Side-chain preferences of a minibinder against a Bulleidia extructa tetraphosphatase

The starting design is a 69-residue minibinder whose two helices and connecting loop lie against the asymmetrical bis(5'-nucleosyl)-tetraphosphatase of Bulleidia extructa, spanning helical and strand regions of its surface. All structures here are predicted, and every verdict on binding is computed from them rather than measured.

Target sequence: MKKEISCGAIVYRDDLKQRRFLVIHQVQGHWTFPKGHMEQGQDEFMTAKREVFEETNVKIQLLPGFRRGHHYLVMPSVWKKVIFFVAKALNGDLKPQLEEVCEVYWLTQEEVENILTYPSDSTIFQEAIDFFALDFNN

Starting design: SMTFEELKAEKRRMARRLLRLEDQLEERGWIGDSDESKWSPEDRALMREYERANAYYFELRERMLAMLA

In silico complex, binder last:
Amino acid sequence: MKKEISCGAIVYRDDLKQRRFLVIHQVQGHWTFPKGHMEQGQDEFMTAKREVFEETNVKIQLLPGFRRGHHYLVMPSVWKKVIFFVAKALNGDLKPQLEEVCEVYWLTQEEVENILTYPSDSTIFQEAIDFFALDFNN
Amino acid sequence: SMTFEELKAEKRRMARRLLRLEDQLEERGWIGDSDESKWSPEDRALMREYERANAYYFELRERMLAMLA
Repeated sequence: MKKEISCGAIVYRDDLKQRRFLVIHQVQGHWTFPKGHMEQGQDEFMTAKREVFEETNVKIQLLPGFRRGHHYLVMPSVWKKVIFFVAKALNGDLKPQLEEVCEVYWLTQEEVENILTYPSDSTIFQEAIDFFALDFNN
Repeated sequence: SMTFEELKAEKRRMARRLLRLEDQLEERGWIGDSDESKWSPEDRALMREYERANAYYFELRERMLAMLA
């Protein structure tokens, strides 16, 4: 089995009434957070920032104290490892990278909870929500 | 039939169960680059349990999405 490590971020943006999260709809049909394979010469933070920007046009500021990794079962006996951070969006202008991403959205917490494809993404998302409640960012 | 809220709660419970099964698979060395030829019958049974639970999770998700349409 080939091991790959991907890094990404749960990215939030606040407006006057509620917090929204950056969610991508991949060409394969999956709803998830922006992420991608770690490349030569980059650490996890650099990878997360690059992949979020490349897939969505969003620049981010990573928040300290949240790093969660999970494995996805993407095919029988095929696992993929992803590490997610949390981040604040520095801009809101969306531009999907159409080779891999069909659509990009700012979704409410409830919308994210309903749409995410993978169970591990849903679990990590709930952990991020809990983290925000403890860290007074909310 | 289950309501939307019942499906949502069940999907959440299944996500937690899948996390626990993933932890068990990882503890046995089967997540990532493992040699499947060395899997015991017990390891294969655990993987099948994960795969069945995973399939059920996606079934629940499909039902929820249909209710949102």

On the first helix, binder K8 forms a salt bridge with target E113, A15 and L18 rest on target P119, and L19, L25 and E26 meet target H70, W79 and H71, respectively. Binder I31, in the loop, lies against target H71 and W79. On the second helix, binder M47 and Y50 also reach target W79, while Y57, F58, R61 and L68 follow the target stretch from N114 to S122. Each trial mutates the best binder so far, called the parent sequence.

In the first trial, G32S+E36I brings essentially no change in predicted engagement of the target. Both loop positions are peripheral: binder residue 32 only grazes target K3 before and after, as residue 36 does target S77. The starting design remains the parent sequence.

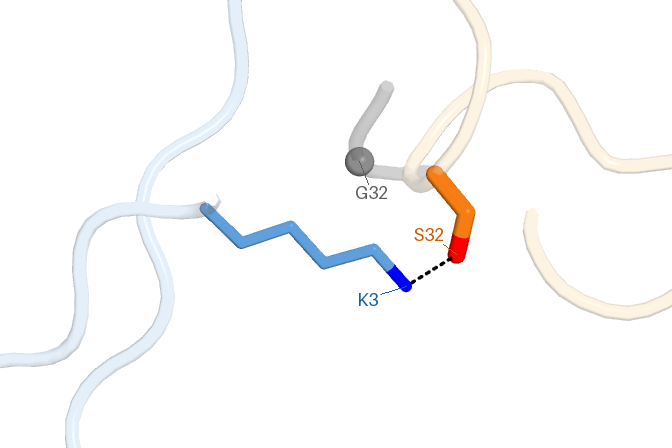
G32S beside target K3, with the old side chain in gray, the new one in orange and the target in blue. These views use one predicted model apiece and draw its polar contacts as dashes; some don't hold up in repeat predictions, and the text doesn't count them.

Benchmarked against the parent sequence, L19Y+I31F ranks higher for predicted binding. Where leucine met only target H70, Y19 also reaches target S120, T123 and I124 and hydrogen-bonds to the backbone of target G69. F31 keeps the contacts with target H71 and W79, offering a ring to two aromatic neighbours. Binder L25 leaves target W79, but R16 and E22 gain hydrogen bonds to target T123 and S120, and E26 gains a salt bridge to target K81. The larger side chains plausibly fill the interface better, although neither can be credited alone. Both are carried forward.

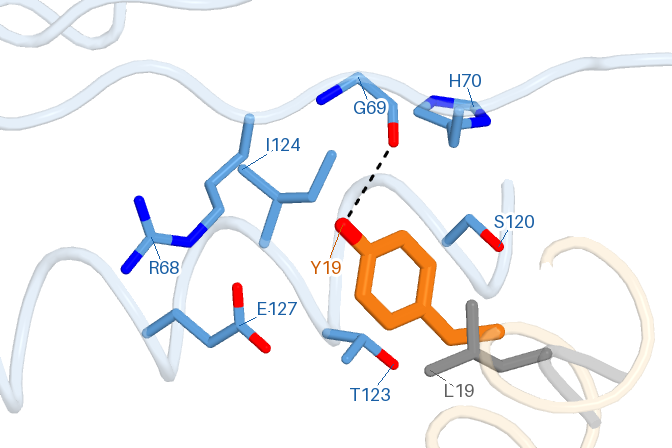
L19Y among target R68, G69, H70, S120, T123, I124 and E127.

With A15W+M47V+F58T swapped in, the design is predicted to bind far more weakly. In the parent sequence, A15 sits against target P119, M47 against target W79, and F58 against target T117 and P119. The variant cannot be placed reliably. Tryptophan may be too bulky for the space alanine occupied, though the two smaller replacements could also cost packing.

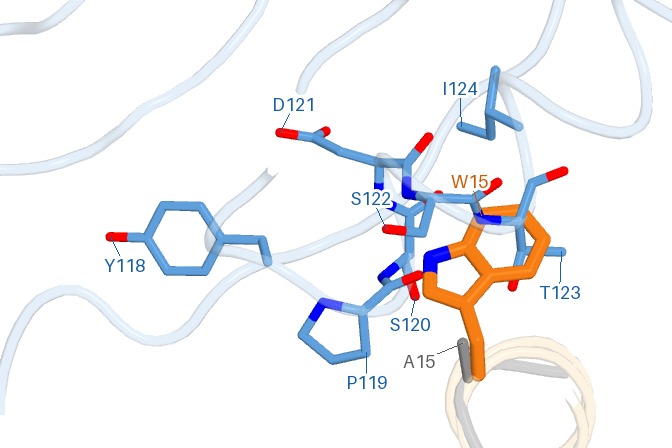
A15W laid onto the earlier design's pose, with target residues Y118 through I124.

The outcome of Y19D+R61E is a large loss in predicted engagement. It removes the broad packing of Y19 and the hydrogen bonds from R61 to target T117 and the backbone of target I115 and L116. The binder adopts a different pose, with D19 paired to target K81 and E61 against target F45, near the like charge of target D43. Carboxylates probably suit neither original site, since they offer no aromatic face and cannot donate hydrogen bonds to backbone carbonyls.

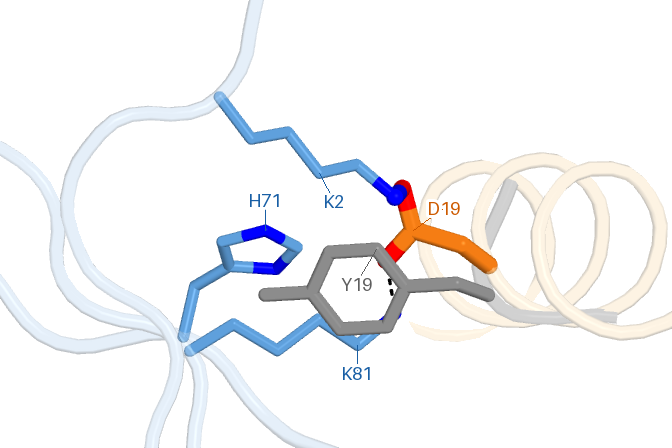
Y19D with target K2, H71 and K81, the old binder laid onto the new pose.

Compared with the parent sequence, R16N+F31Q ranks lower for predicted binding. Binder residue 16 still hydrogen-bonds to target T123, but Q31 gives up target H71 and W79 and only brushes target M1 and K3. Binder E26 also trades its salt bridge to target K81 for a hydrogen bond to target H71. Loss of the loop's nonpolar packing is a likely cause.

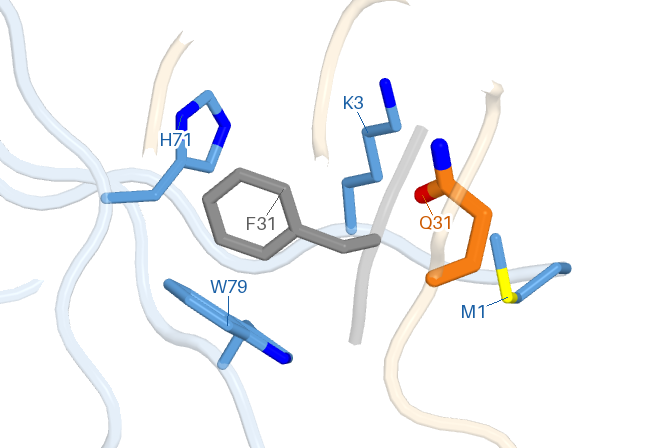
F31Q with target M1, K3, H71 and W79.

Introducing E22R+F31Y+G32F yields a far weaker predicted binder, with no dependable pose. E22 had hydrogen-bonded to target S120 and the backbone of target H71, an arrangement that a longer, positive arginine may be unable to keep. The loop changes could also contribute, as they add a hydroxyl to the ring that met target H71 and W79 and replace a flexible glycine.

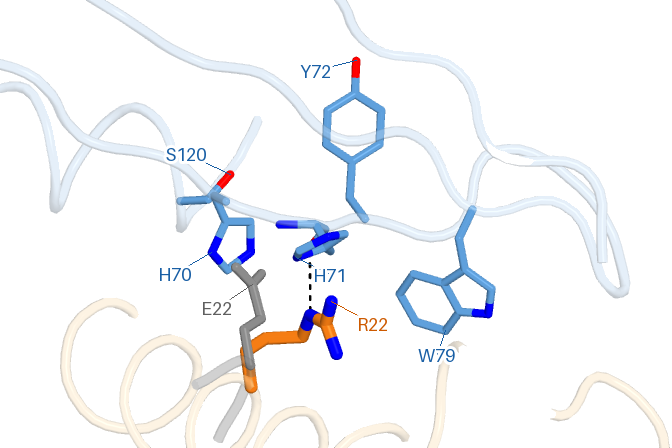
E22R with target H70, H71, Y72, W79 and S120.

For G32I+N54F+L68Q, the computed result is a large loss of engagement. Binder residue 32 stays marginal, while F54 packs against target Y118 and P119, where asparagine hardly reached the proline. However, Q68 largely withdraws from target N114, binder F58 leaves target P119, and R16 loses its backbone hydrogen bond to target T123. The new ring may displace its neighbours, but these contacts do not clearly explain so large a drop.

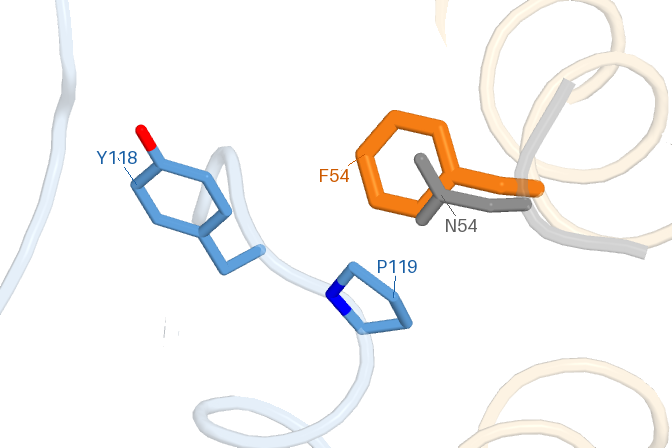
N54F beside target Y118 and P119.

Set against the parent sequence, L18V+Y57F ranks higher for predicted binding. The smaller V18 still rests on target P119, and F57 covers target Y118, P119 and S122, where the parent's tyrosine met only the proline. Binder R61 and L65 gain packing on target L116 and I115, while M47 loses target W79. The pair may let the helices settle more closely around the proline, though their separate effects are unknown. Both join the parent sequence.

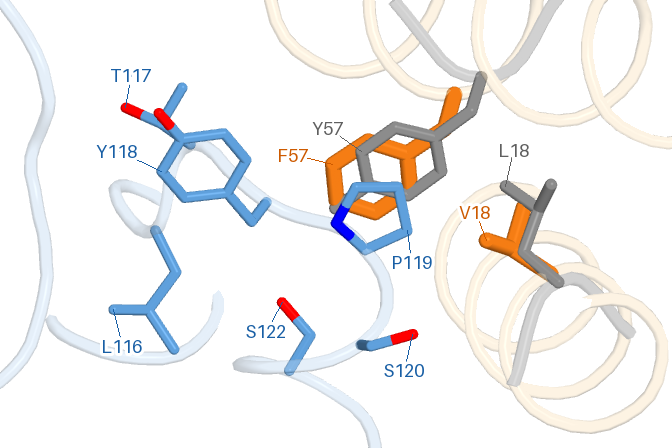
Y57F and L18V with target L116 through S120 and S122.

Swapping in A15I+N54L leaves a weaker binder in the prediction. Both residues keep target P119, with I15 adding target S122 and L54 adding target L73, and further contacts appear elsewhere. Yet the backbone hydrogen bonds of binder residues 15 and 16 to target T123 disappear, as do the K8 salt bridge to target E113 and the Y19 contact with target I124. A branched side chain at position 15 may prop the first helix away from the surface.

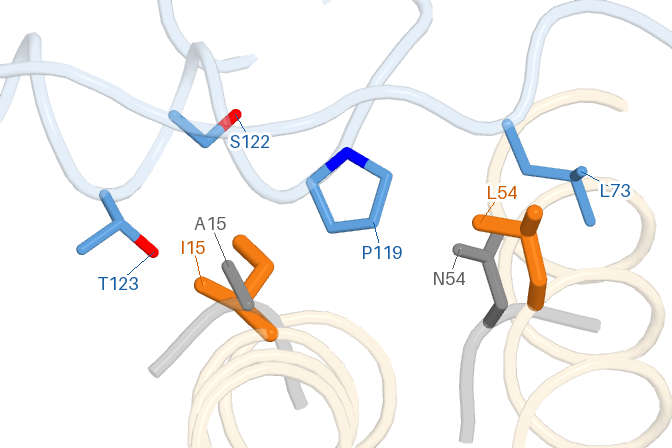
A15I and N54L with target L73, P119, S122 and T123.

The effect of K8L+V18K+Y19F on modelled engagement is a large loss, and no trustworthy complex emerges. The mutations remove the charge that paired with target E113, put a charge where valine met target P119, and strip the hydroxyl from the ring beside target H70 and T123. Any of these could be responsible.

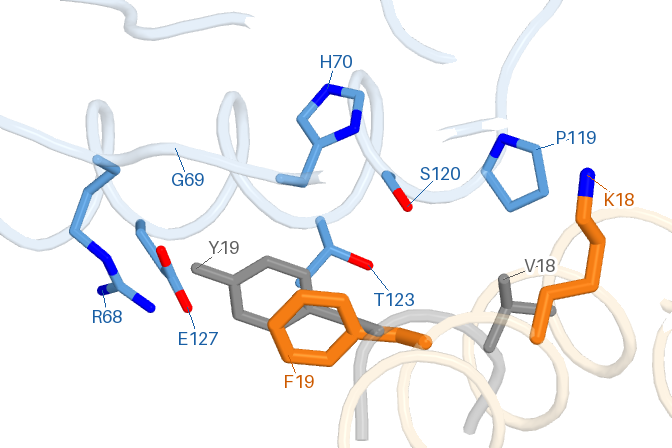
Y19F and V18K with target R68, G69, H70, P119, S120, T123 and E127.

Benchmarked against the parent sequence, E22Q+F58H ranks about equally for predicted binding. Q22 keeps the hydrogen bond to target S120 and adds packing and a backbone hydrogen bond at target H71. H58 meets target T117 as phenylalanine did, while binder L65 loses target I115. Position 22 therefore seems not to require a negative charge. Neither mutation is retained.

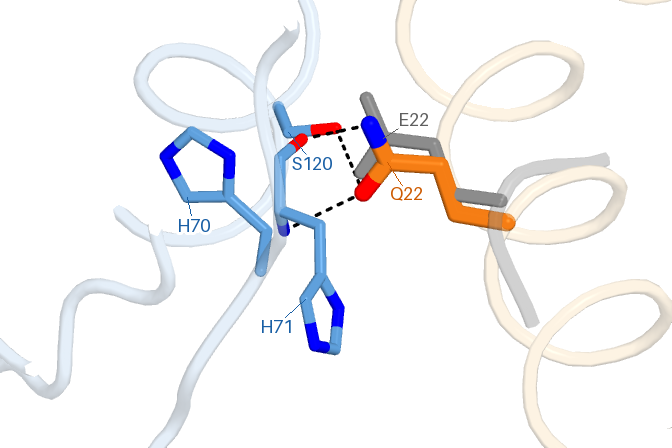
E22Q with target H70, H71 and S120.

With R16T+F57M+F58V in place, the design is expected to bind far more weakly, and its position on the target is uncertain. Methionine may be a poor substitute for the flat F57 ring over target Y118, P119 and S122. Threonine and valine, replacing residues that met target T123 and T117, also branch near the backbone, which tends to disfavor helices.

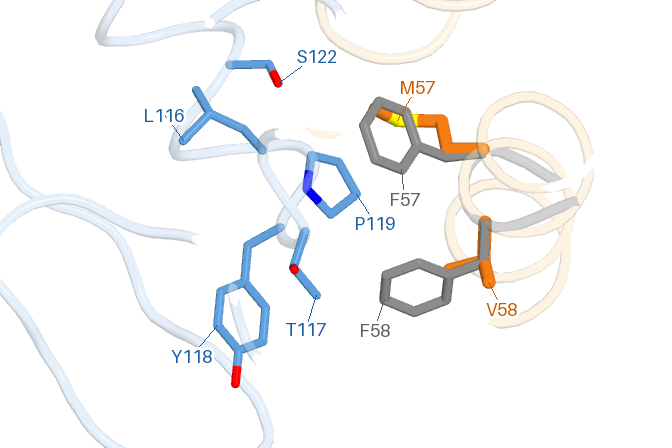
F57M and F58V laid onto the earlier design's pose, with target L116 through P119 and S122.

The outcome of A15S+Y50K+M64I for predicted engagement is an improvement. S15 preserves alanine's contacts and adds hydrogen bonds to the backbone of target P119 and T123 and to that threonine's side chain. I64 packs against target N114, which methionine only skimmed, and binder L65 joins it. K50 largely relinquishes target W79, binder K8 switches from target E113 to E110, and R12 and F58 lose target E113 and T117, respectively. Serine plausibly helps by adding polar bonds with little bulk, although the trial does not isolate it. All three mutations are carried forward.

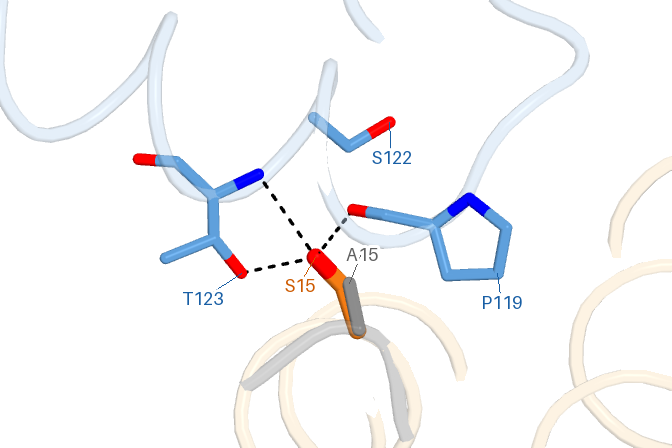
A15S with target P119, S122 and T123.

Relative to the parent sequence, D33E+E36P ranks about level for predicted binding. Neither loop position holds a consistent contact with the target before or after, which probably explains the tolerance. The parent sequence stands.

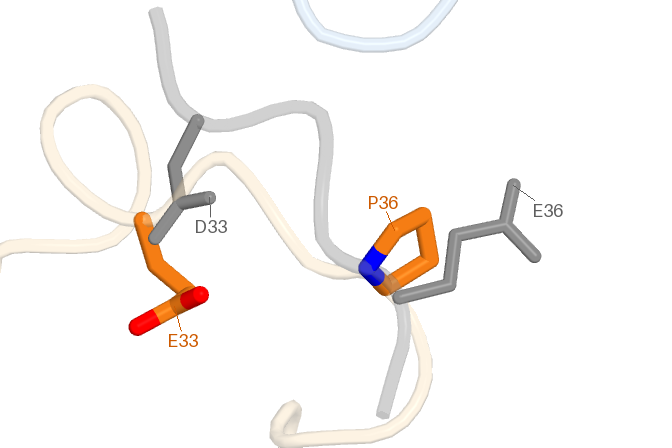
D33E and E36P, with no target residue close enough to be drawn.

Substituting K11Q+F31K gives a weaker predicted binder. Q11 loses lysine's hydrogen bond to the backbone of target E113, and K31 only grazes target M1 and W79, where phenylalanine lay against target H71 and W79. The pose shifts, and despite some new contacts, binder K8 loses its salt bridge and S15 its bonds to the target backbone. Together with the earlier glutamine variant, this suggests that flexible polar side chains serve poorly at position 31.

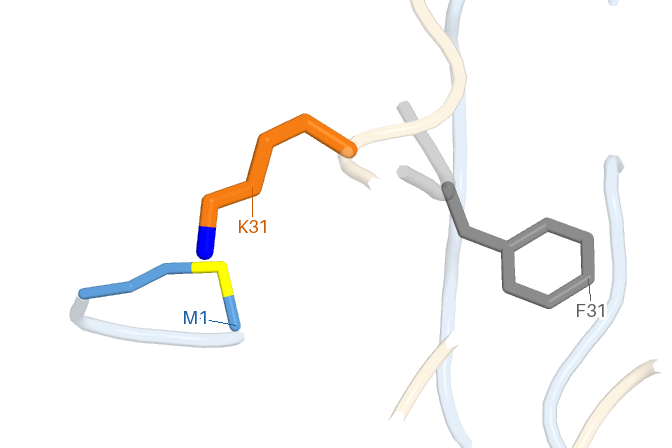
F31K with target M1, the old binder laid onto the new pose.

The computed outcome of F57Y+F58R is essentially no change in engagement. Y57 keeps the ring's packing and adds hydrogen bonds to target S122 and the backbone of target L116, while residue 58 goes from a faint contact with target T117 to none that persists. The new bonds may merely repay the cost of taking the hydroxyl out of water. Either ring appears acceptable, which cautions against crediting the earlier gain to Y57F alone. The parent sequence is kept.

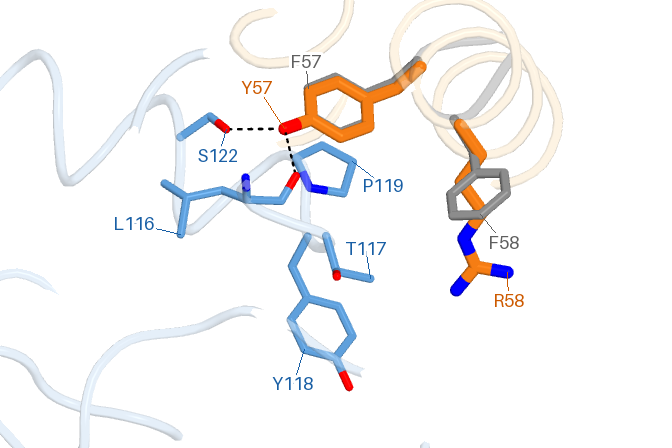
F57Y and F58R with target L116 through P119 and S122.

Compared with the parent sequence, D23Q+R44K ranks about the same for predicted binding. Q23 hydrogen-bonds to the backbone of target G69, whereas aspartate had no lasting contact, and binder residue 44 stays clear of the interface. The extra bond brings no evident benefit, and the pair is not adopted.

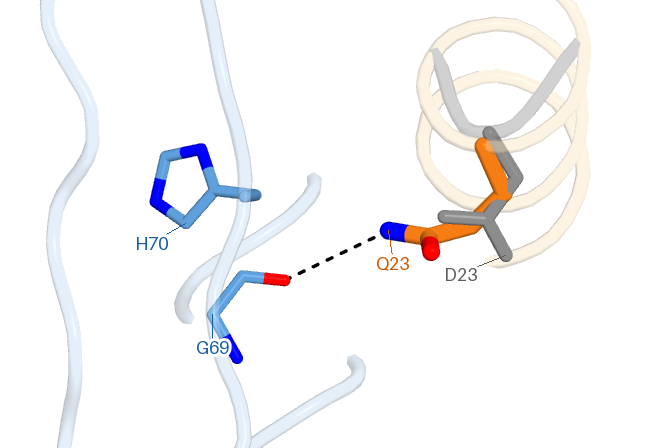
D23Q beside target G69 and H70.

The best design overall carries A15S+L18V+L19Y+I31F+Y50K+Y57F+M64I. It ranks far above the starting design for predicted binding, and its interface is modelled with confidence.

Final design: SMTFEELKAEKRRMSRRVYRLEDQLEERGWFGDSDESKWSPEDRALMREKERANAYFFELRERILAMLA

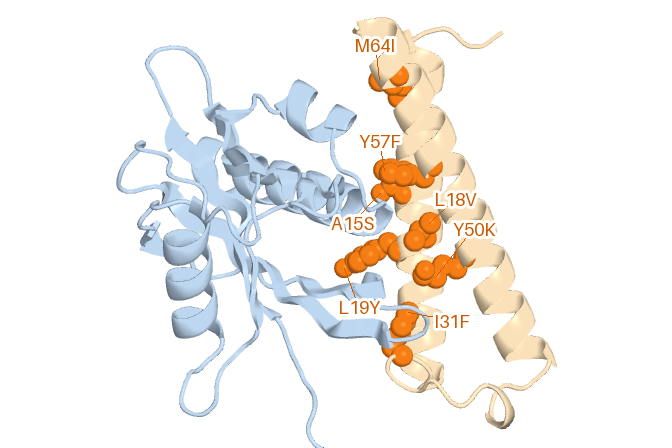
The final complex, with the target in pale blue, the binder in pale orange and side chains that differ from the start as orange spheres.

The predictions favor a binder that surrounds target P119, although every trial combines mutations and so each positional preference is an inference. Binder position 15 suits a small residue, with serine also able to bond to target T123, while position 18 suits a modest aliphatic side chain and position 57 phenylalanine or tyrosine. Tyrosine at binder position 19 spans target H70 and the helix bearing T123, and phenylalanine at position 31 covers target H71 and W79. Polar support comes from glutamate or glutamine at position 22, arginine at 61 facing the target backbone, and salt bridges from binder K8 and E26. Aliphatic residues at positions 64, 65 and 68 gather around target N114.

The predictions disfavor variants with bulk at binder position 15 or 54, flexible polar residues at 31, acids at 19 and 61, positive charge at 18 or 22, or no ring at 57. They are largely indifferent to the changes tried at 23, 33, 36 and 44, and they do not reward added contacts that come at the expense of the first helix's hydrogen bonds to target T123.